# Reading an antibody interface on Csm2

The starting design is an antibody Fv set against a largely helical surface of Csm2, an archaeal CRISPR system Cms protein. The structures are models, and each outcome describes how binding is predicted to change, with nothing measured in a laboratory.

Target sequence: MDRRNIVEKIKKDLPDILAGDSKKLVEDAEDLGELLGKEKREGGTGMTTSQIRNIFSEVKKMEFDKYKIELLRPKLAYTAGRHREVLPLQEVLDEAIKEIDDDEGKFDRFKDFFEAIVAYHRKWGKD

Starting design: VH: EVKLLESGPGLVQPSQTLSLTCTVSGFSLTEYGVSWVRQPPGKGLEWIAAIFSDGDKDYNSALKSRLSINRDTSKSQVFLKMNSLQTEDTAIYFCTRSDEFPSFDYWGPGTMVTVSS VL: DIQMTQSPPSLSASLGDKVTITCQASQDANNLLAWYQQKPGKAPRQLIRYVSILELGTPSRFSGSGSGRDFSFSISNVASEDIASYYCLQLYLGSTFGAGTKLEIK

Binder residues are marked HC (heavy chain) or LC (light chain), and unmarked residues belong to the target. Numbering runs sequentially along each chain, without an antibody numbering scheme.

In CDR-H2, HC Phe52 rests on Tyr78 and Arg82, and HC Asp54 forms a salt bridge with Arg82. In CDR-H3, HC Glu100 pairs with Lys75, HC Phe101 lies against Leu71 and Lys75, and HC Pro102 meets Tyr78.

On the light chain, LC Asn30 touches Ala77 and hydrogen-bonds to Gln90. LC Leu32 covers Pro74, Ala77 and Tyr78, with LC Tyr50 also on Pro74. In CDR-L3, LC Tyr92 sits on Ala77 and Gly81, and LC Leu93 on Gly81 and Arg84.

Each mutant is made from, and compared with, the best design so far, called the incumbent.

## Around Gly81 and Tyr78

What happens with phenylalanine in place of LC Leu93? Predicted affinity rises, and this mutant becomes the incumbent. The ring touches Gly81 and Arg84, just as leucine does, so any gain probably lies in the quality of the fit. Glycine leaves the helix backbone exposed, and a flat aromatic face may cover it and the neighboring arginine more fully.

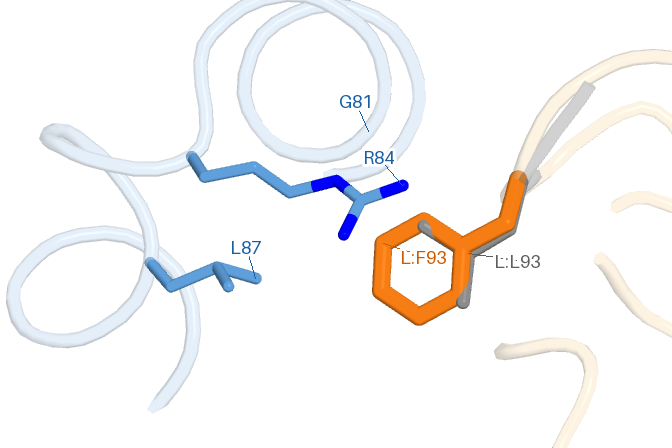
Phenylalanine in place of LC Leu93 near Gly81, Arg84 and Leu87, with the old side chain gray, the new one orange and target residues blue. Only one of the repeated predictions is pictured each time, with dashes for its possible hydrogen bonds; the text follows the consensus of the predictions, so the two can differ.

How does the design fare with glutamate in place of HC Ser98? Predicted affinity is essentially unchanged, so serine stays. Serine has no steady target contact, whereas glutamate reaches Tyr78, lying against it and forming a hydrogen bond. Elsewhere, LC Tyr50 gains Arg73 and LC Tyr92 loses Ala77. The new bond may only repay the cost of drawing a charged group out of water.

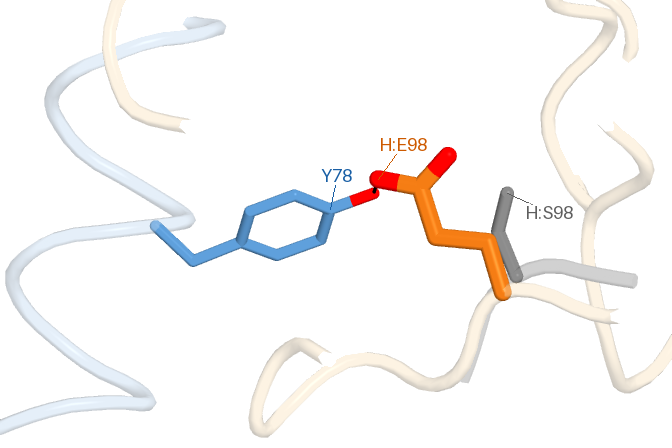
Glutamate in place of HC Ser98, shown with Tyr78.

## CDR-L1 and CDR-L3 beside Ala77

What does histidine in place of LC Asn30 do? The mutant is far less likely to bind, by the model, and is set aside. Asparagine touches Ala77 and hydrogen-bonds to Gln90, but with histidine the complex cannot be placed reliably. Histidine can form hydrogen bonds too, so its bulk or geometry may be the difficulty.

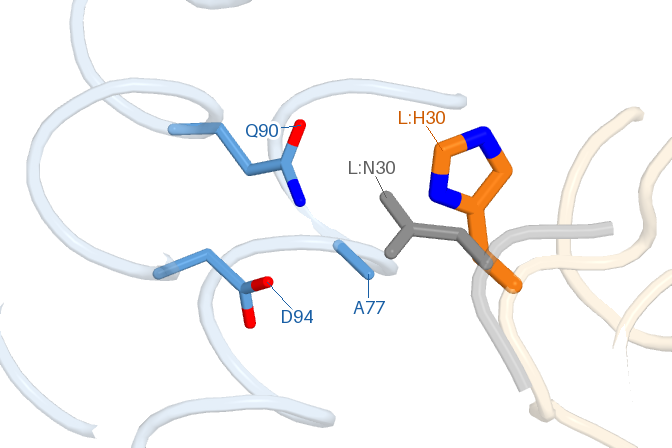
Histidine in place of LC Asn30, shown with Ala77, Gln90 and Asp94.

What follows from threonine in place of LC Tyr92? Predicted affinity falls sharply, and tyrosine is kept. Its ring lies over Ala77 and Gly81, while the mutant has no dependable binding arrangement to inspect. Such small target residues plausibly need a broad partner, and threonine keeps a hydroxyl but offers little reach or surface.

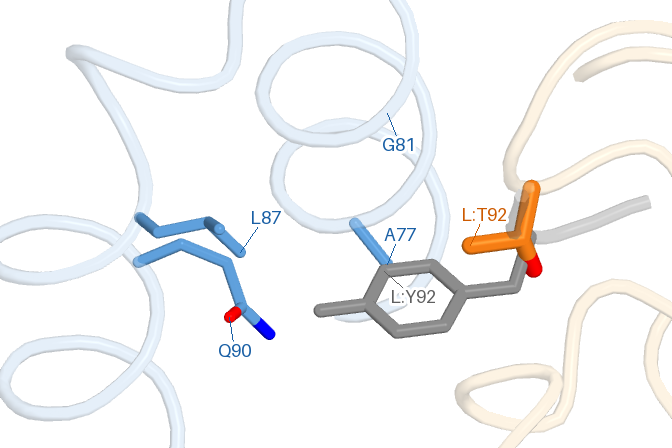
Threonine in place of LC Tyr92, shown with Ala77, Gly81, Leu87 and Gln90.

How about threonine in place of LC Asn30? This mutant scores far below the incumbent and is dropped. The model is again unsure how the partners meet, so the Ala77 and Gln90 contacts cannot be followed. Since both a larger and a shorter polar residue fare badly, the position seems to need asparagine's particular geometry, whether to reach Gln90 or to shape the loop.

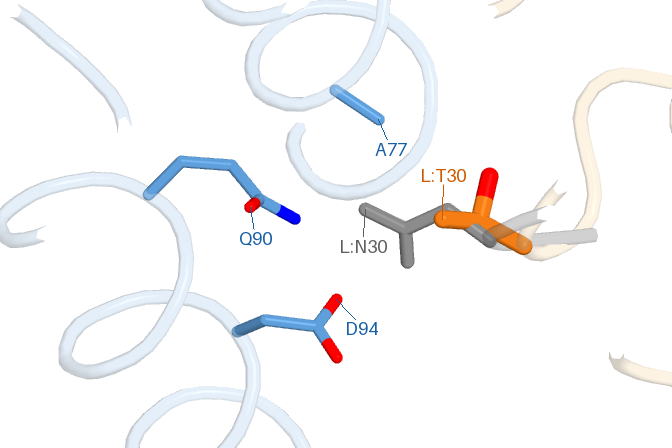
Threonine in place of LC Asn30, shown with Ala77, Gln90 and Asp94.

What is the effect of glutamate in place of LC Tyr92? Predicted affinity is much lower, and the incumbent stands. No trustworthy model of the complex emerges. Ala77 and Gly81 offer a carboxylate no countercharge, but neutral threonine also does poorly, so the simplest shared explanation is the loss of the ring that covers them.

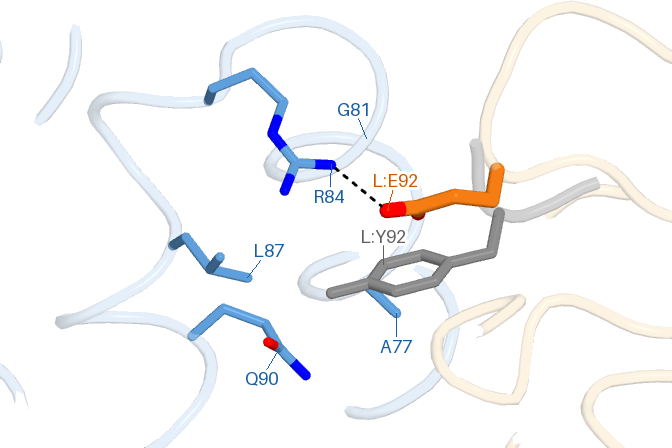
Glutamate in place of LC Tyr92, shown with Ala77, Gly81, Arg84, Leu87 and Gln90.

## Around Arg82 and Arg84

What comes of tyrosine in place of HC Asp54? The mutant scores about level with the incumbent and is not carried forward. Aspartate's salt bridge to Arg82 disappears, and the tyrosine rests on the target's Asn54. Meanwhile HC Asp58 pairs with Arg82, HC Asp56 touches His83 and LC Leu91 meets Tyr78. With another acid available to serve the arginine, this particular aspartate appears replaceable.

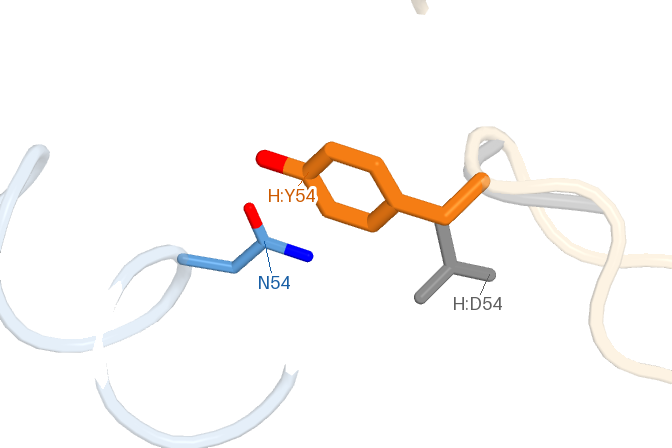
Tyrosine in place of HC Asp54, shown with the target's Asn54 and with the old binder laid onto the new pose.

Where does isoleucine in place of LC Phe93 lead? Predicted affinity drops steeply, so phenylalanine remains. The ring's contacts with Gly81 and Arg84 give way to an uncertain complex. Leucine, the same size as isoleucine, is accommodated here, which points to shape. Isoleucine branches right beside the backbone and may crowd the site or strain the loop, whereas leucine and phenylalanine branch one carbon farther out.

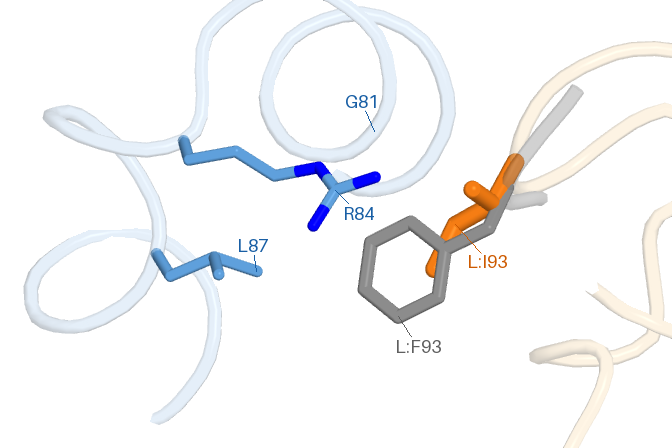
Isoleucine in place of LC Phe93, shown with Gly81, Arg84 and Leu87.

## CDR-H3 against Lys75 and Tyr78

What happens with asparagine in place of HC Pro102? By the model, this mutant is much less likely to bind, and it is discarded. Proline lies against Tyr78, but the asparagine version settles into no convincing position. The mutation removes both a nonpolar ring and a restraint on the backbone, and either loss could be responsible.

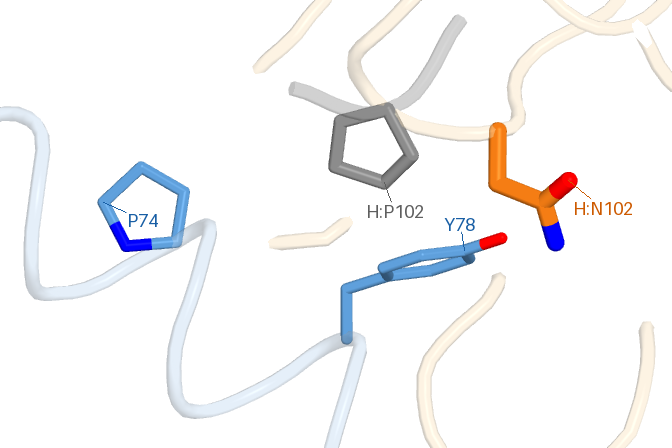
Asparagine in place of HC Pro102, shown with Pro74 and Tyr78.

What does valine in place of HC Glu100 do? Predicted affinity is lower, and glutamate is retained. Glutamate runs alongside Lys75 and forms a salt bridge with it, while valine only grazes the lysine. The short, uncharged side chain gives up both reach and charge pairing, which probably accounts for the decline.

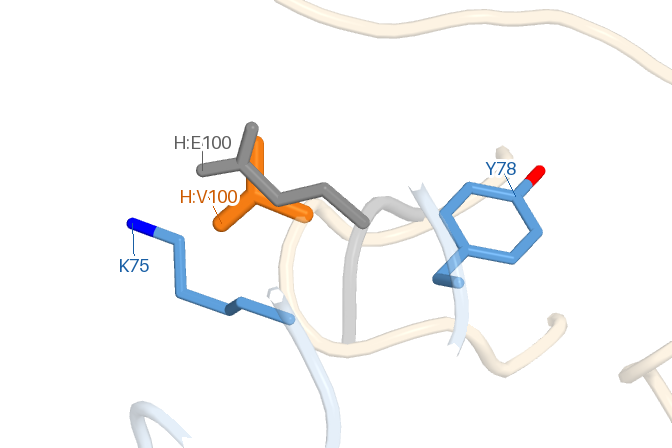
Valine in place of HC Glu100, shown with Lys75 and Tyr78.

## From Leu71 along the helix to Arg82

How does the design fare with tryptophan in place of LC Ile53? Predicted affinity rises sharply, and the mutant takes over as the incumbent. Isoleucine, in CDR-L2, only brushes Leu71, whereas tryptophan spreads across Glu70, Leu71 and Pro74. LC Tyr50 also gains Arg73, while LC Asn30 and LC Tyr92 both lose Ala77. The large indole probably buries nonpolar surface that the smaller residue leaves exposed.

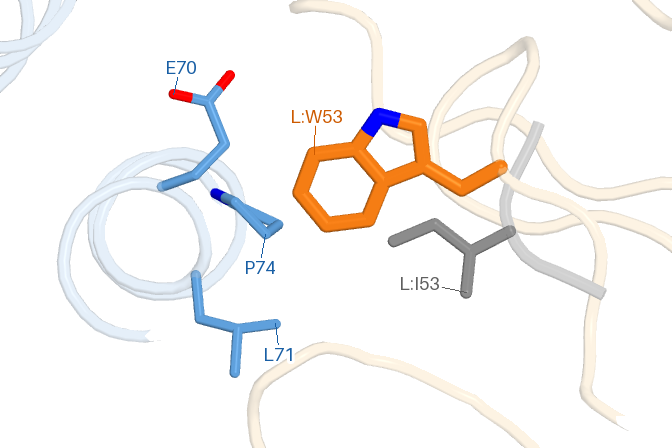
Tryptophan in place of LC Ile53, shown with Glu70, Leu71 and Pro74.

What follows from asparagine in place of HC Asp99? Predicted affinity hardly moves, and aspartate stays. Both residues make only glancing contact with Tyr78. The mutation removes a charge while preserving shape, suggesting that this charge contributes little, unlike the side chain of neighboring HC Glu100.

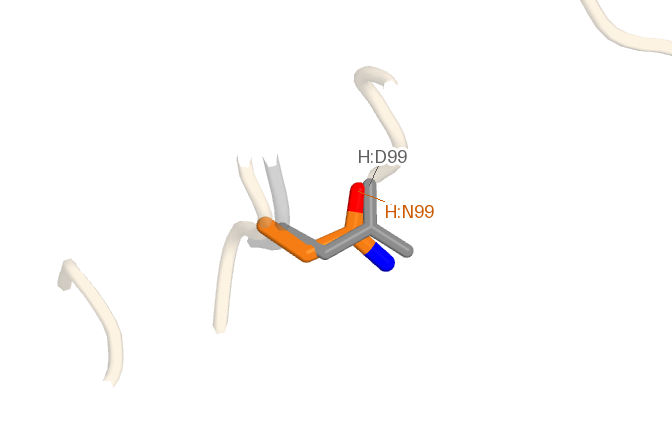
Asparagine in place of HC Asp99, with no target residue close enough to be drawn.

What is the effect of glutamate in place of LC Leu32? The mutant scores far below the incumbent and goes no further. Leucine nestles among Pro74, Ala77 and Tyr78, whereas glutamate leaves the binding arrangement in doubt. A charge in this largely nonpolar spot would probably lose its surrounding water without finding a partner.

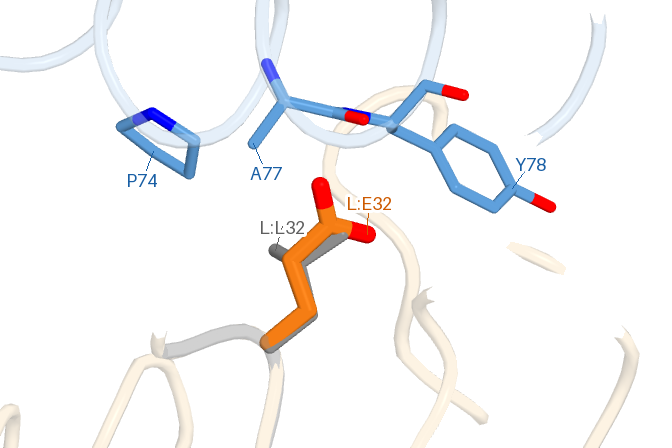
Glutamate in place of LC Leu32, laid onto the earlier design's pose and shown with Pro74, Ala77 and Tyr78.

What comes of tyrosine in place of HC Phe52? Predicted affinity holds about steady, so phenylalanine is kept. In the incumbent it rests on Arg82 alone, and tyrosine touches Tyr78 as well. Either ring seems adequate, and the extra contact brings no evident benefit.

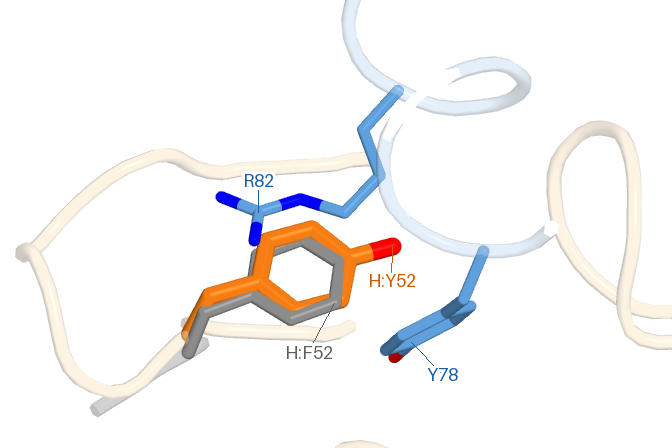
Tyrosine in place of HC Phe52, shown with Tyr78 and Arg82.

## The interface as a whole

The best design carries two mutations, phenylalanine in place of LC Leu93 and tryptophan in place of LC Ile53. Its predicted affinity is far higher than that of the starting design, and its interface is modelled with confidence.

Final design: VH: EVKLLESGPGLVQPSQTLSLTCTVSGFSLTEYGVSWVRQPPGKGLEWIAAIFSDGDKDYNSALKSRLSINRDTSKSQVFLKMNSLQTEDTAIYFCTRSDEFPSFDYWGPGTMVTVSS VL: DIQMTQSPPSLSASLGDKVTITCQASQDANNLLAWYQQKPGKAPRQLIRYVSWLELGTPSRFSGSGSGRDFSFSISNVASEDIASYYCLQLYFGSTFGAGTKLEIK

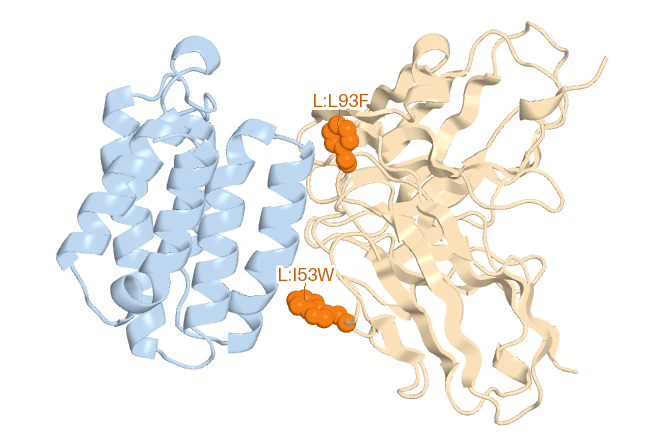
The whole final complex, with the target pale blue, the binder pale orange and the side chains that differ from the start as orange spheres.

In this model, LC Tyr92 covers Gly81 and Arg84, while LC Phe93 is no longer among the main contacts, so its earlier benefit may be partly indirect. HC Asp54 and HC Asp56 both pair with Arg82. HC Glu100 keeps its salt bridge to Lys75, though it also lies near the like-charged Glu58.

The predictions favor nonpolar and aromatic cover along the helix from Glu70 to Gly81. That means a large ring at LC position 53 for Glu70, Leu71 and Pro74, leucine at LC 32 for Pro74, Ala77 and Tyr78, proline at HC 102 against Tyr78, and aromatics at LC 92 and 93. Around this core, they favor asparagine at LC 30 for Gln90 and glutamate at HC 100 for Lys75. Arg82 is consistently met by an acid from CDR-H2, though which one can vary.

They weigh against glutamate at LC 32 or 92, threonine at LC 92, isoleucine at LC 93, histidine or threonine at LC 30, asparagine at HC 102 and valine at HC 100. HC positions 52, 54, 98 and 99 tolerate the mutations tried, but added contacts there do not raise predicted affinity.